# Fitting a minibinder to a helical surface of a bacterial glycosyltransferase

The binder covers a helical patch on its target, a bacterial glycosyltransferase. Most side chains in this patch are charged, with aspartates and glutamates lying among lysines and an arginine. Leucines, a valine and a threonine provide uncharged surface between them.

Target sequence: MSFMKMNYLTILFTIMATTLSVHAEQTSTMPMFQETDSKAVALRSGMAKLWEDHITYTRNYIISALAGLEDGGTVAQRLLRNQDDIGDAIKPYYGEEAGEKLTVLLREHITIATEVVTAAKANNNEELSKAQAKWNTNGDDIAAFLSSANPHWGRNDMTMMLHKHLEYTTTEVVSRLKKDWTADIDAYDQGHQHMLMFADILTEGIVKKFPEKFAQ

Starting minibinder, 66 residues: MTDLEILIEEAKKFIIEREGKTTFSKFADWVFKNYPELYKRLSKDEKMELHQEFLKFVKKVKEALK

The two are predicted to dock like this:
Amino acid sequence: MSFMKMNYLTILFTIMATTLSVHAEQTSTMPMFQETDSKAVALRSGMAKLWEDHITYTRNYIISALAGLEDGGTVAQRLLRNQDDIGDAIKPYYGEEAGEKLTVLLREHITIATEVVTAAKANNNEELSKAQAKWNTNGDDIAAFLSSANPHWGRNDMTMMLHKHLEYTTTEVVSRLKKDWTADIDAYDQGHQHMLMFADILTEGIVKKFPEKFAQ
Amino acid sequence: MTDLEILIEEAKKFIIEREGKTTFSKFADWVFKNYPELYKRLSKDEKMELHQEFLKFVKKVKEALK
């Protein structure tokens, strides 16, 4: 059977050489186009890092809290600081007040998440249901804030994506409580990919709304 | 009183007036409208402490009302 050994190296080399030639020519004649690409890439990388940190420290918190480890509070503080960093990331585009509002909403998001984990660990279905309802309402508030700030962040899309994040996170917690380690990793991987897609959607909306900030 | 201490006292009043039936996001909206300069002067650590003190006092008020 023929398998195509070709050519990922050959294709990659050809793409690189073509890109460099075109890029150099555009740099000499249209330097702002080069800078625009660099600024958008920097924003995308920064947003991906911030939402990657969000998933990472949420995972750390879930493991520590469910296992009763002493570091749970310290991990939660680091996760809360990640929310400050996310709010700060939008300030260059939306200003100080909008960034502070996003931070406040995201900090509430984490506080409610700790209530969900606590109730799930205690097998307290009434408190779990109450905490999950609060979490969904907080998700709706975040979606409303984001959609009011940017027409490229549709209200229904933001709501669905935030609720799906909550579902993956809940599945992760439940899987660990059941000691279903395969389901736990699957949920973590799905939540991870979902949050990176969310970060990309946020980045694209900022670039589309503020094209002047990426033309320089 | 420090800016943080002033806002913690305002948080306590805000929580008591609502019998603990409120959120930090609602208090923050009230602060942004009524005391924006005080809030802006807080460091990130002070903003975090304000949030933590708010939640702690909500819990205290809810427990007292049981």
């Amino acid at each position: 059977m023929s398998f195509m050994k070709m050519n990922y190296l050959t294709i990659l080399f050809t793409i690189m050489a073509t890109t460099l030639s075109v890029h150099a020519e555009q740099t000499s004649t249209m330097p702002m186009f080069q800078e625009t690409d660099s600024k958008a890439v920097a924003l995308r990388s920064g947003m991906a890092k911030l939402w990657e940190d969000h998933i990472t420290y949420t995972r750390n918190y879930i493991i520590s809290a469910l296992a009763g480890l002493e570091d749970g509070g310290t991990v939660a503080q680091r996760l809360l600081r990640n929310q400050d960093d996310i709010g700060d990331a939008i300030k260059p585009y939306y200003g100080e007040e909008a960034g502070e509002k996003l931070t406040v909403l995201l900090r509430e998001h984490i506080t409610i998440a700790t209530e969900v984990v606590t109730a799930a660990k205690a097998n307290n279905n009434e408190e779990l249901s109450k905490a999950q309802a609060k979490w969904n309402t907080n998700g709706d508030d975040i979606a409303a804030f984001l959609s009011s700030a940017n027409p490229h962040w549709g209200r229904n899309d933001m709501t669905m994506m935030l609720h799906k994040h909550l579902e993956y996170t809940t599945t992760e917690v439940v899987s660990r409580l059941k000691k279903d380690w395969t389901a736990d990793i699957d949920a973590y991987d799905q939540g991870h990919q979902h949050m990176l897609m969310f970060a990309d959607i946020l980045t694209e909306g900022i670039v589309k709304k503020f094209p002047e900030k990426f033309a320089q | 009183m420090t800016d943080l201490e002033i806002l913690i006292e305002e948080a306590k009043k805000f929580i008591i007036e609502r019998e603990g039936k409120t959120t930090f996001s609602k208090f923050a909206d009230w602060v942004f409208k009524n005391y924006p300069e005080l809030y802006k002067r807080l460091s990130k650590d002070e903003k975090m402490e304000l949030h933590q003190e708010f939640l702690k006092f909500v819990k205290k008020v809810k427990e007292a009302l049981k």

All structures and outcomes here are computed predictions, with nothing measured in a laboratory. Each mutant makes one swap in the running best, initially the starting design, and is compared with it.

## The contacts around target Glu100, Lys101 and Val104

Binder Phe32 to Leu, in helix 2, makes predicted binding much weaker. The phenylalanine ring rests against target Glu100 and Lys101, whose side chains offer nonpolar carbon beneath their charged tips. With leucine, the binder has no reliable placement on the target. A smaller, branched side chain may be unable to cover the same surface, and Phe32 stays.

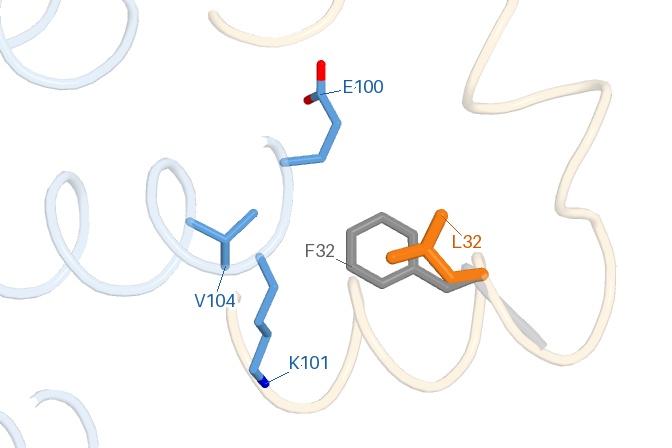
Phe32 to Leu is laid onto the earlier design's pose, with the old side chain gray, the new one orange, and target Glu100, Lys101 and Val104 blue. The close-ups each come from a single predicted structure, whose polar contacts are dashed; a bond that most other predictions lack is treated as absent in the text.

Lys47 to Trp, in binder helix 4, underperforms by a wide margin in silico. The lysine both lies against target Glu100 and forms a salt bridge with it, whereas the mutant's pose is uncertain. Tryptophan removes the positive charge and adds a bulky ring, and either change could be responsible.

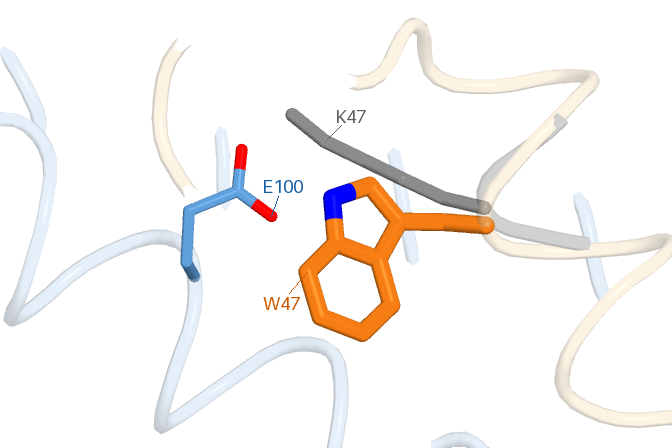
Lys47 to Trp is overlaid on the earlier design's pose beside target Glu100.

Ala28 to Leu, in binder helix 2, leaves predicted binding about the same. Both side chains touch target Val104. Elsewhere, binder Phe32 reaches target Glu97, binder Tyr39 gains a hydrogen bond to target Glu100, and binder His51 meets target Val104. However, binder Phe24 loses its backbone hydrogen bond to target Glu108, and binder Leu55 leaves target Thr111. These gains and losses may cancel, and the running best keeps alanine.

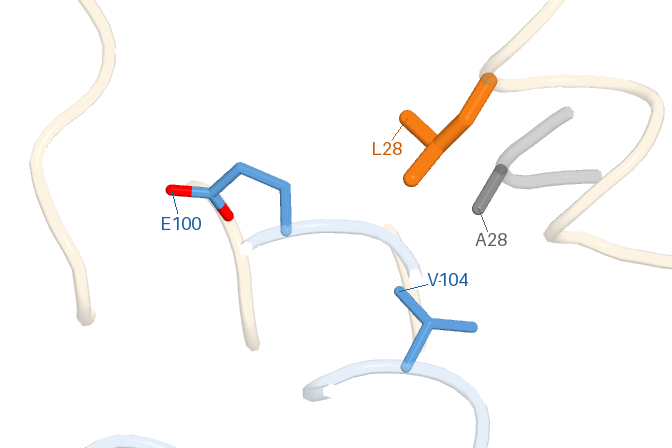
Ala28 to Leu is shown with target Glu100 and Val104.

With Tyr39 to Lys, in binder helix 3, predicted binding is far weaker. Tyrosine sits against target Glu100. Although lysine could in principle pair with that glutamate, the mutant finds no dependable pose. This suggests that the aromatic ring supplies packing, against the target or within the binder, that an opposite charge cannot replace.

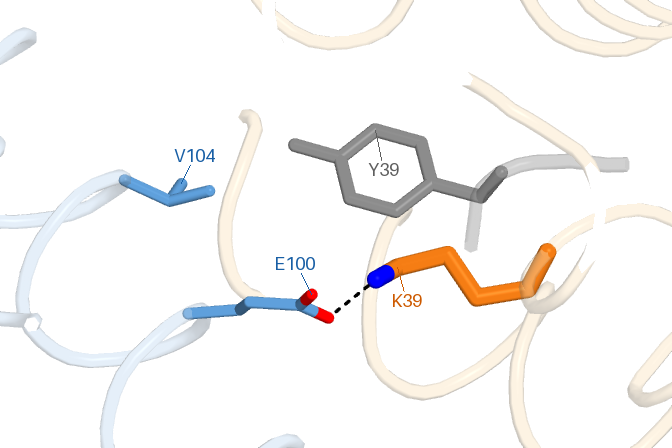
Tyr39 to Lys appears alongside target Glu100 and Val104.

The Asp29 to Gln mutant, altered in binder helix 2, underperforms in silico. Aspartate makes a salt bridge with target Lys101. Glutamine can form hydrogen bonds but carries no charge, so the missing attraction is a likely cause. The mutant's placement is too uncertain to assign new contacts.

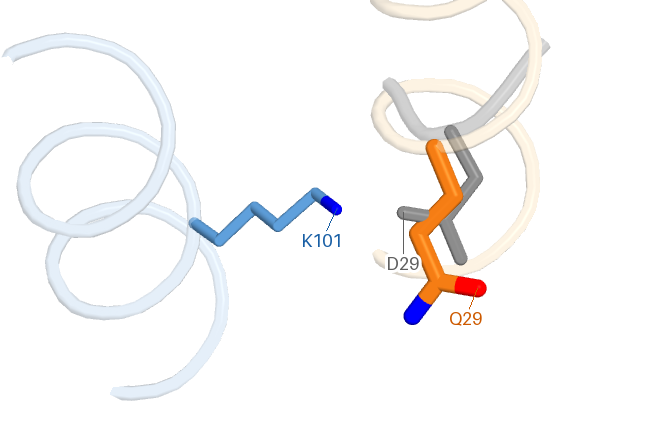
Asp29 to Gln is shown with target Lys101.

## The region around target Glu108 and Thr111

Leu55 to Pro, in binder helix 4, greatly weakens predicted binding. Leucine contacts target Thr111, while the proline mutant has no well-defined position on the target. Proline lacks the backbone amide hydrogen needed within a helix, so it probably disturbs helix 4 as well as removing a contact.

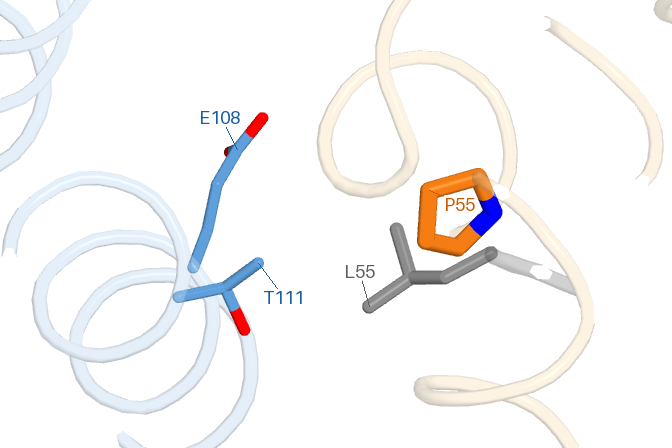
Leu55 to Pro appears with target Glu108 and Thr111.

Phe24 to Pro, in binder helix 2, greatly strengthens predicted binding. Phenylalanine touches target Val104 and Glu108 and makes a backbone hydrogen bond to the latter. Proline retains only the packing against Glu108, but contacts appear elsewhere: binder Ser25, Phe32 and Met48 meet target Leu105, Glu97 and Leu80, respectively.

Position 24 lies near the start of its helix, where proline is much better tolerated than in the middle. Its compact, rigid ring may let the whole binder sit more favorably. This mutant becomes the running best.

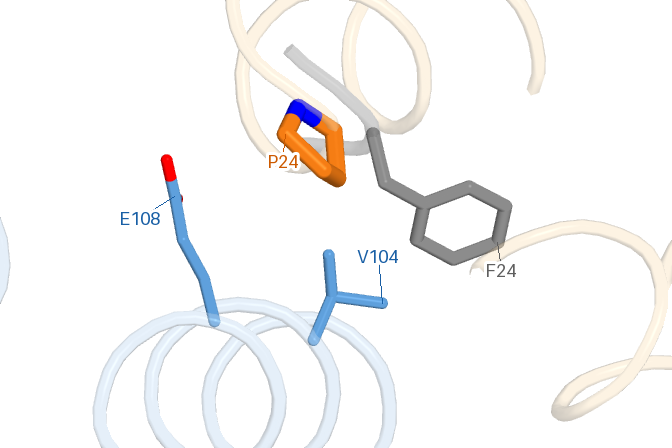
Phe24 to Pro is shown with target Val104 and Glu108.

His51 to Phe, in binder helix 4, substantially underperforms the new running best in silico. Histidine lies against target Arg107 and Glu108 and forms a hydrogen bond with target Thr111. Phenylalanine contacts target Val104 instead. Its ring has no nitrogen atoms for hydrogen bonding and probably suits this polar neighborhood less well.

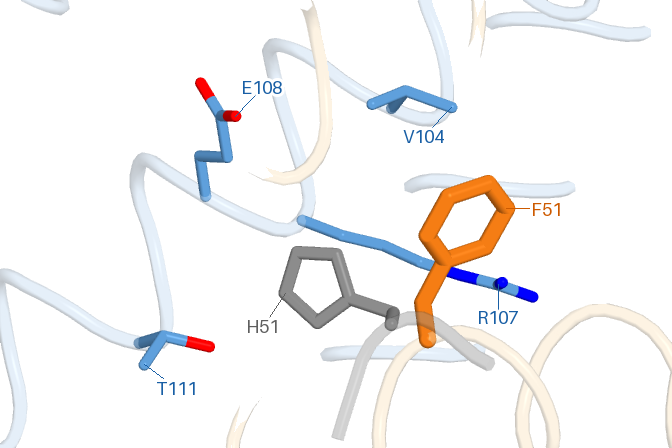
His51 to Phe appears among target Val104, Arg107, Glu108 and Thr111.

At the adjacent binder position, Gln52 to Leu gives stronger predicted binding. Glutamine only grazes target Gln77, and leucine has similarly marginal contact with target Thr111, so the contacts do not explain the gain. Leucine's preference for helices may contribute. The swap is carried forward with Pro24.

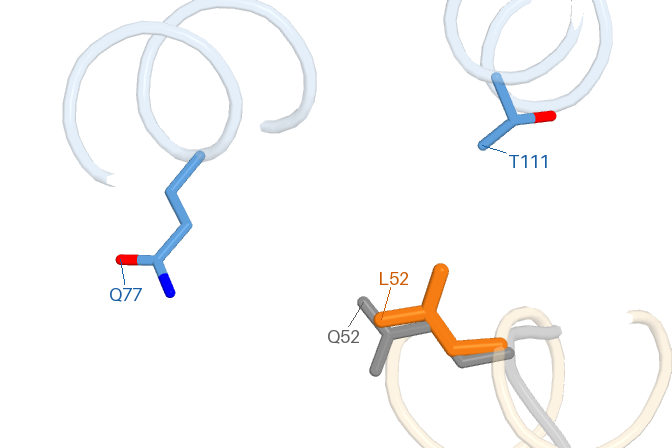
Gln52 to Leu is shown with target Gln77 and Thr111.

Binder His51 to Trp makes predicted binding much weaker. In the running best, histidine nestles among target Val104, Arg107 and Glu108. The tryptophan mutant cannot be placed with confidence. Together with the phenylalanine result, this suggests that the site prefers a compact, polar ring to a larger, more hydrophobic one.

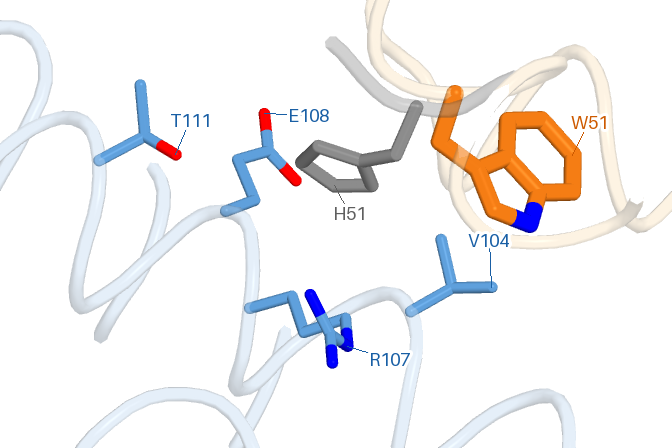
His51 to Trp appears among target Val104, Arg107, Glu108 and Thr111.

## The salt bridges and the patch by target Leu80

Binder Lys47 to Met underperforms heavily in silico. Here the lysine has its packing and salt bridge with target Glu100, plus a backbone hydrogen bond to target Arg107. No convincing pose emerges for the mutant. Methionine resembles lysine in length and flexibility, so the loss of positive charge is the simplest explanation covering both it and tryptophan.

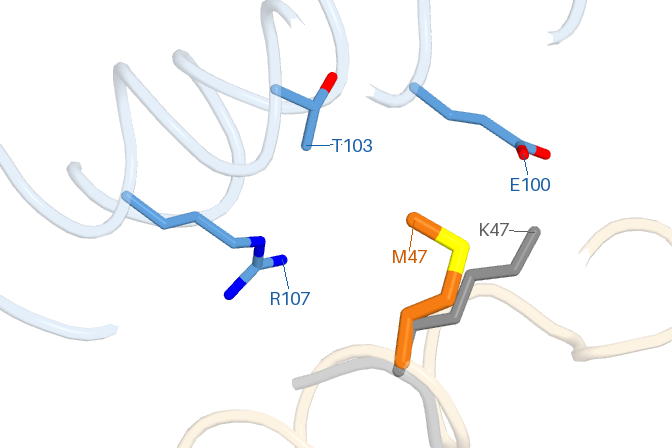
Lys47 to Met is shown with target Glu100, Thr103 and Arg107.

With Met48 to Glu, in binder helix 4, predicted binding is far weaker. Methionine lies across target Leu80 and Arg107, whereas glutamate only brushes those residues and target Gln77. Despite its charge, it forms no salt bridge with the arginine. The position appears to need nonpolar packing more than charge pairing.

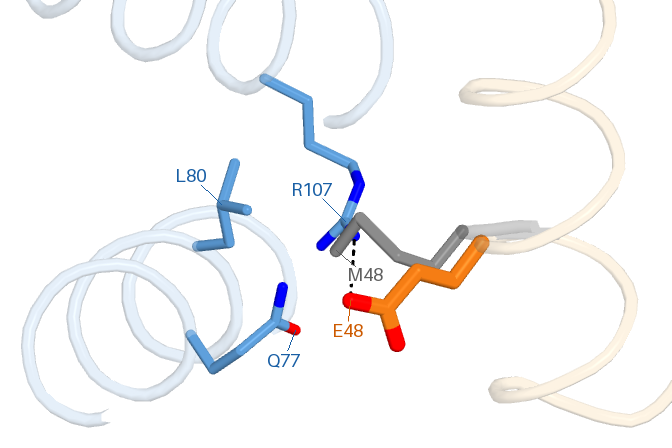
Met48 to Glu appears with target Gln77, Leu80 and Arg107.

Binder Asp29 to Ala sharply weakens predicted binding. The salt bridge to target Lys101 disappears, and alanine makes no consistent contact with the target. Both a polar and a nonpolar neutral replacement have now underperformed, which points to the negative charge as the useful feature.

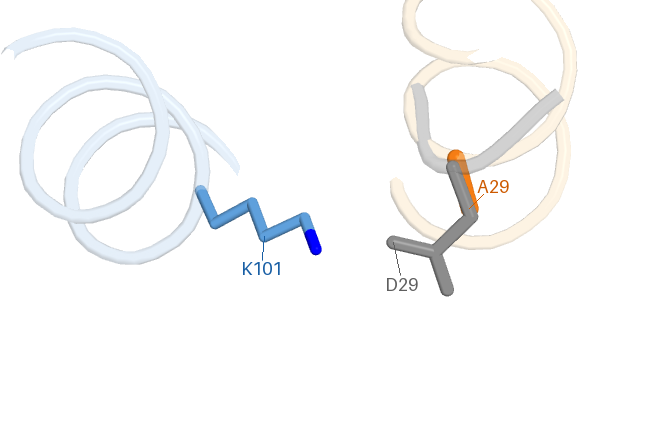
Asp29 to Ala is shown with target Lys101.

## The packing around target Val104 and Arg107

Binder Ala28 to Leu, now made alongside Pro24 and Leu52, outperforms the running best in silico. Alanine touches only target Val104, while leucine also reaches target Glu100 and Lys101. This broader coverage seems to outweigh the contacts lost between binder Phe32 and target Lys101 and between binder His51 and target Glu108. Leu28 is carried forward.

The same swap is neutral in the starting design, so its value depends on the surrounding sequence. Pro24, one helical turn away, is a plausible influence, but no mutant separates its role here from that of Leu52.

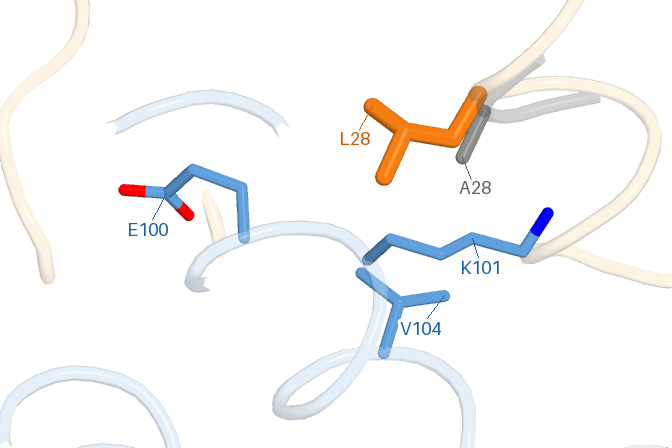
Ala28 to Leu appears with target Glu100, Lys101 and Val104.

Binder Leu28 to Gln gives much weaker predicted binding. Glutamine keeps the contact with target Val104 and makes a hydrogen bond to the backbone of target Glu100, but lacks leucine's packing against Glu100 and Lys101. Binder His51 also trades target Val104 for Glu108. The new hydrogen bond probably cannot repay the lost packing and the cost of drawing a polar amide out of water.

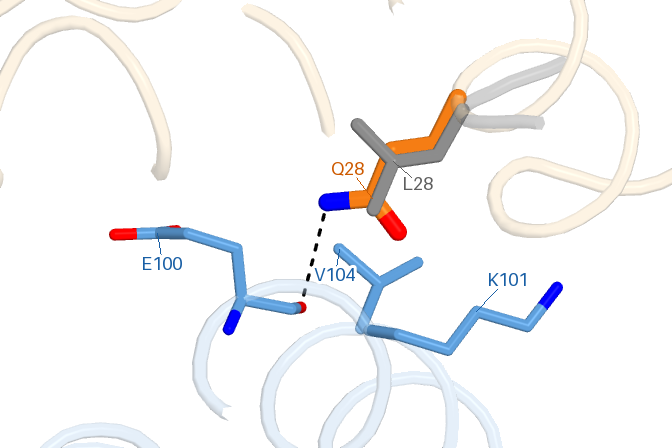
Leu28 to Gln is shown with target Glu100, Lys101 and Val104.

Binder Met48 to Tyr underperforms by a large margin in silico. Tyrosine keeps methionine's contact with target Arg107 but loses target Leu80. Binder Leu28 also parts from target Lys101, and binder His51 from target Val104. As with glutamate, the result suggests that a flexible, nonpolar chain is better able to span Leu80 and Arg107.

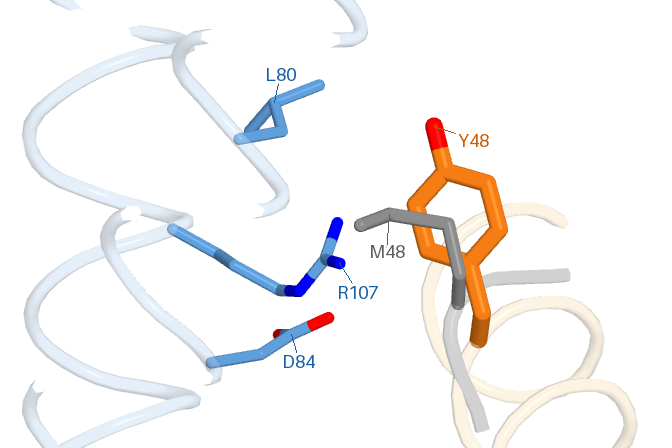
Met48 to Tyr appears with target Leu80, Asp84 and Arg107.

## The whole interface

The overall best design combines Phe24 to Pro, Ala28 to Leu and Gln52 to Leu. Its predicted binding is far stronger than that of the starting design, and its interface is modelled with confidence.

Final sequence: MTDLEILIEEAKKFIIEREGKTTPSKFLDWVFKNYPELYKRLSKDEKMELHLEFLKFVKKVKEALK

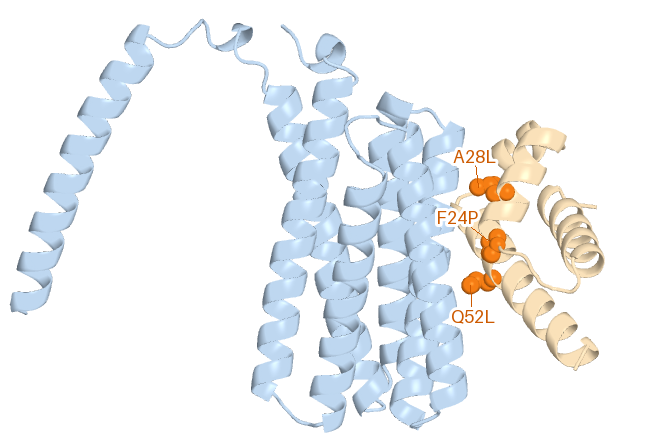
The final complex shows the target in pale blue and the binder in pale orange, with side chains that differ from the start as orange spheres.

The predictions favor a binder that pairs with the target's charges: an acidic side chain at position 29 for target Lys101, and a basic one at position 47 for target Glu100. Binder Lys44 also forms a salt bridge with target Asp88, although it lies near the like charge of target Lys91 and no mutant tests it.

Around these pairs, the predictions favor well-fitted packing. Binder Leu28 covers target Glu100, Lys101 and Val104, while flexible Met48 spans target Leu80 and Arg107. The binder's aromatic Phe32 and Tyr39 rest on target Glu97 and Glu100, respectively. Its compact, polar His51 fits against target Val104 and Arg107, and its Leu55 meets target Thr111. Proline is favored at binder position 24, beside target Glu108, and leucine at position 52 despite little direct contact.

On the binder, the predictions argue against neutralizing position 29 or 47, removing the ring at 32 or 39, or putting a larger, more hydrophobic ring at 51. They also disfavor glutamine at 28, an acidic or bulky aromatic side chain at 48, and proline within helix 4 at 55.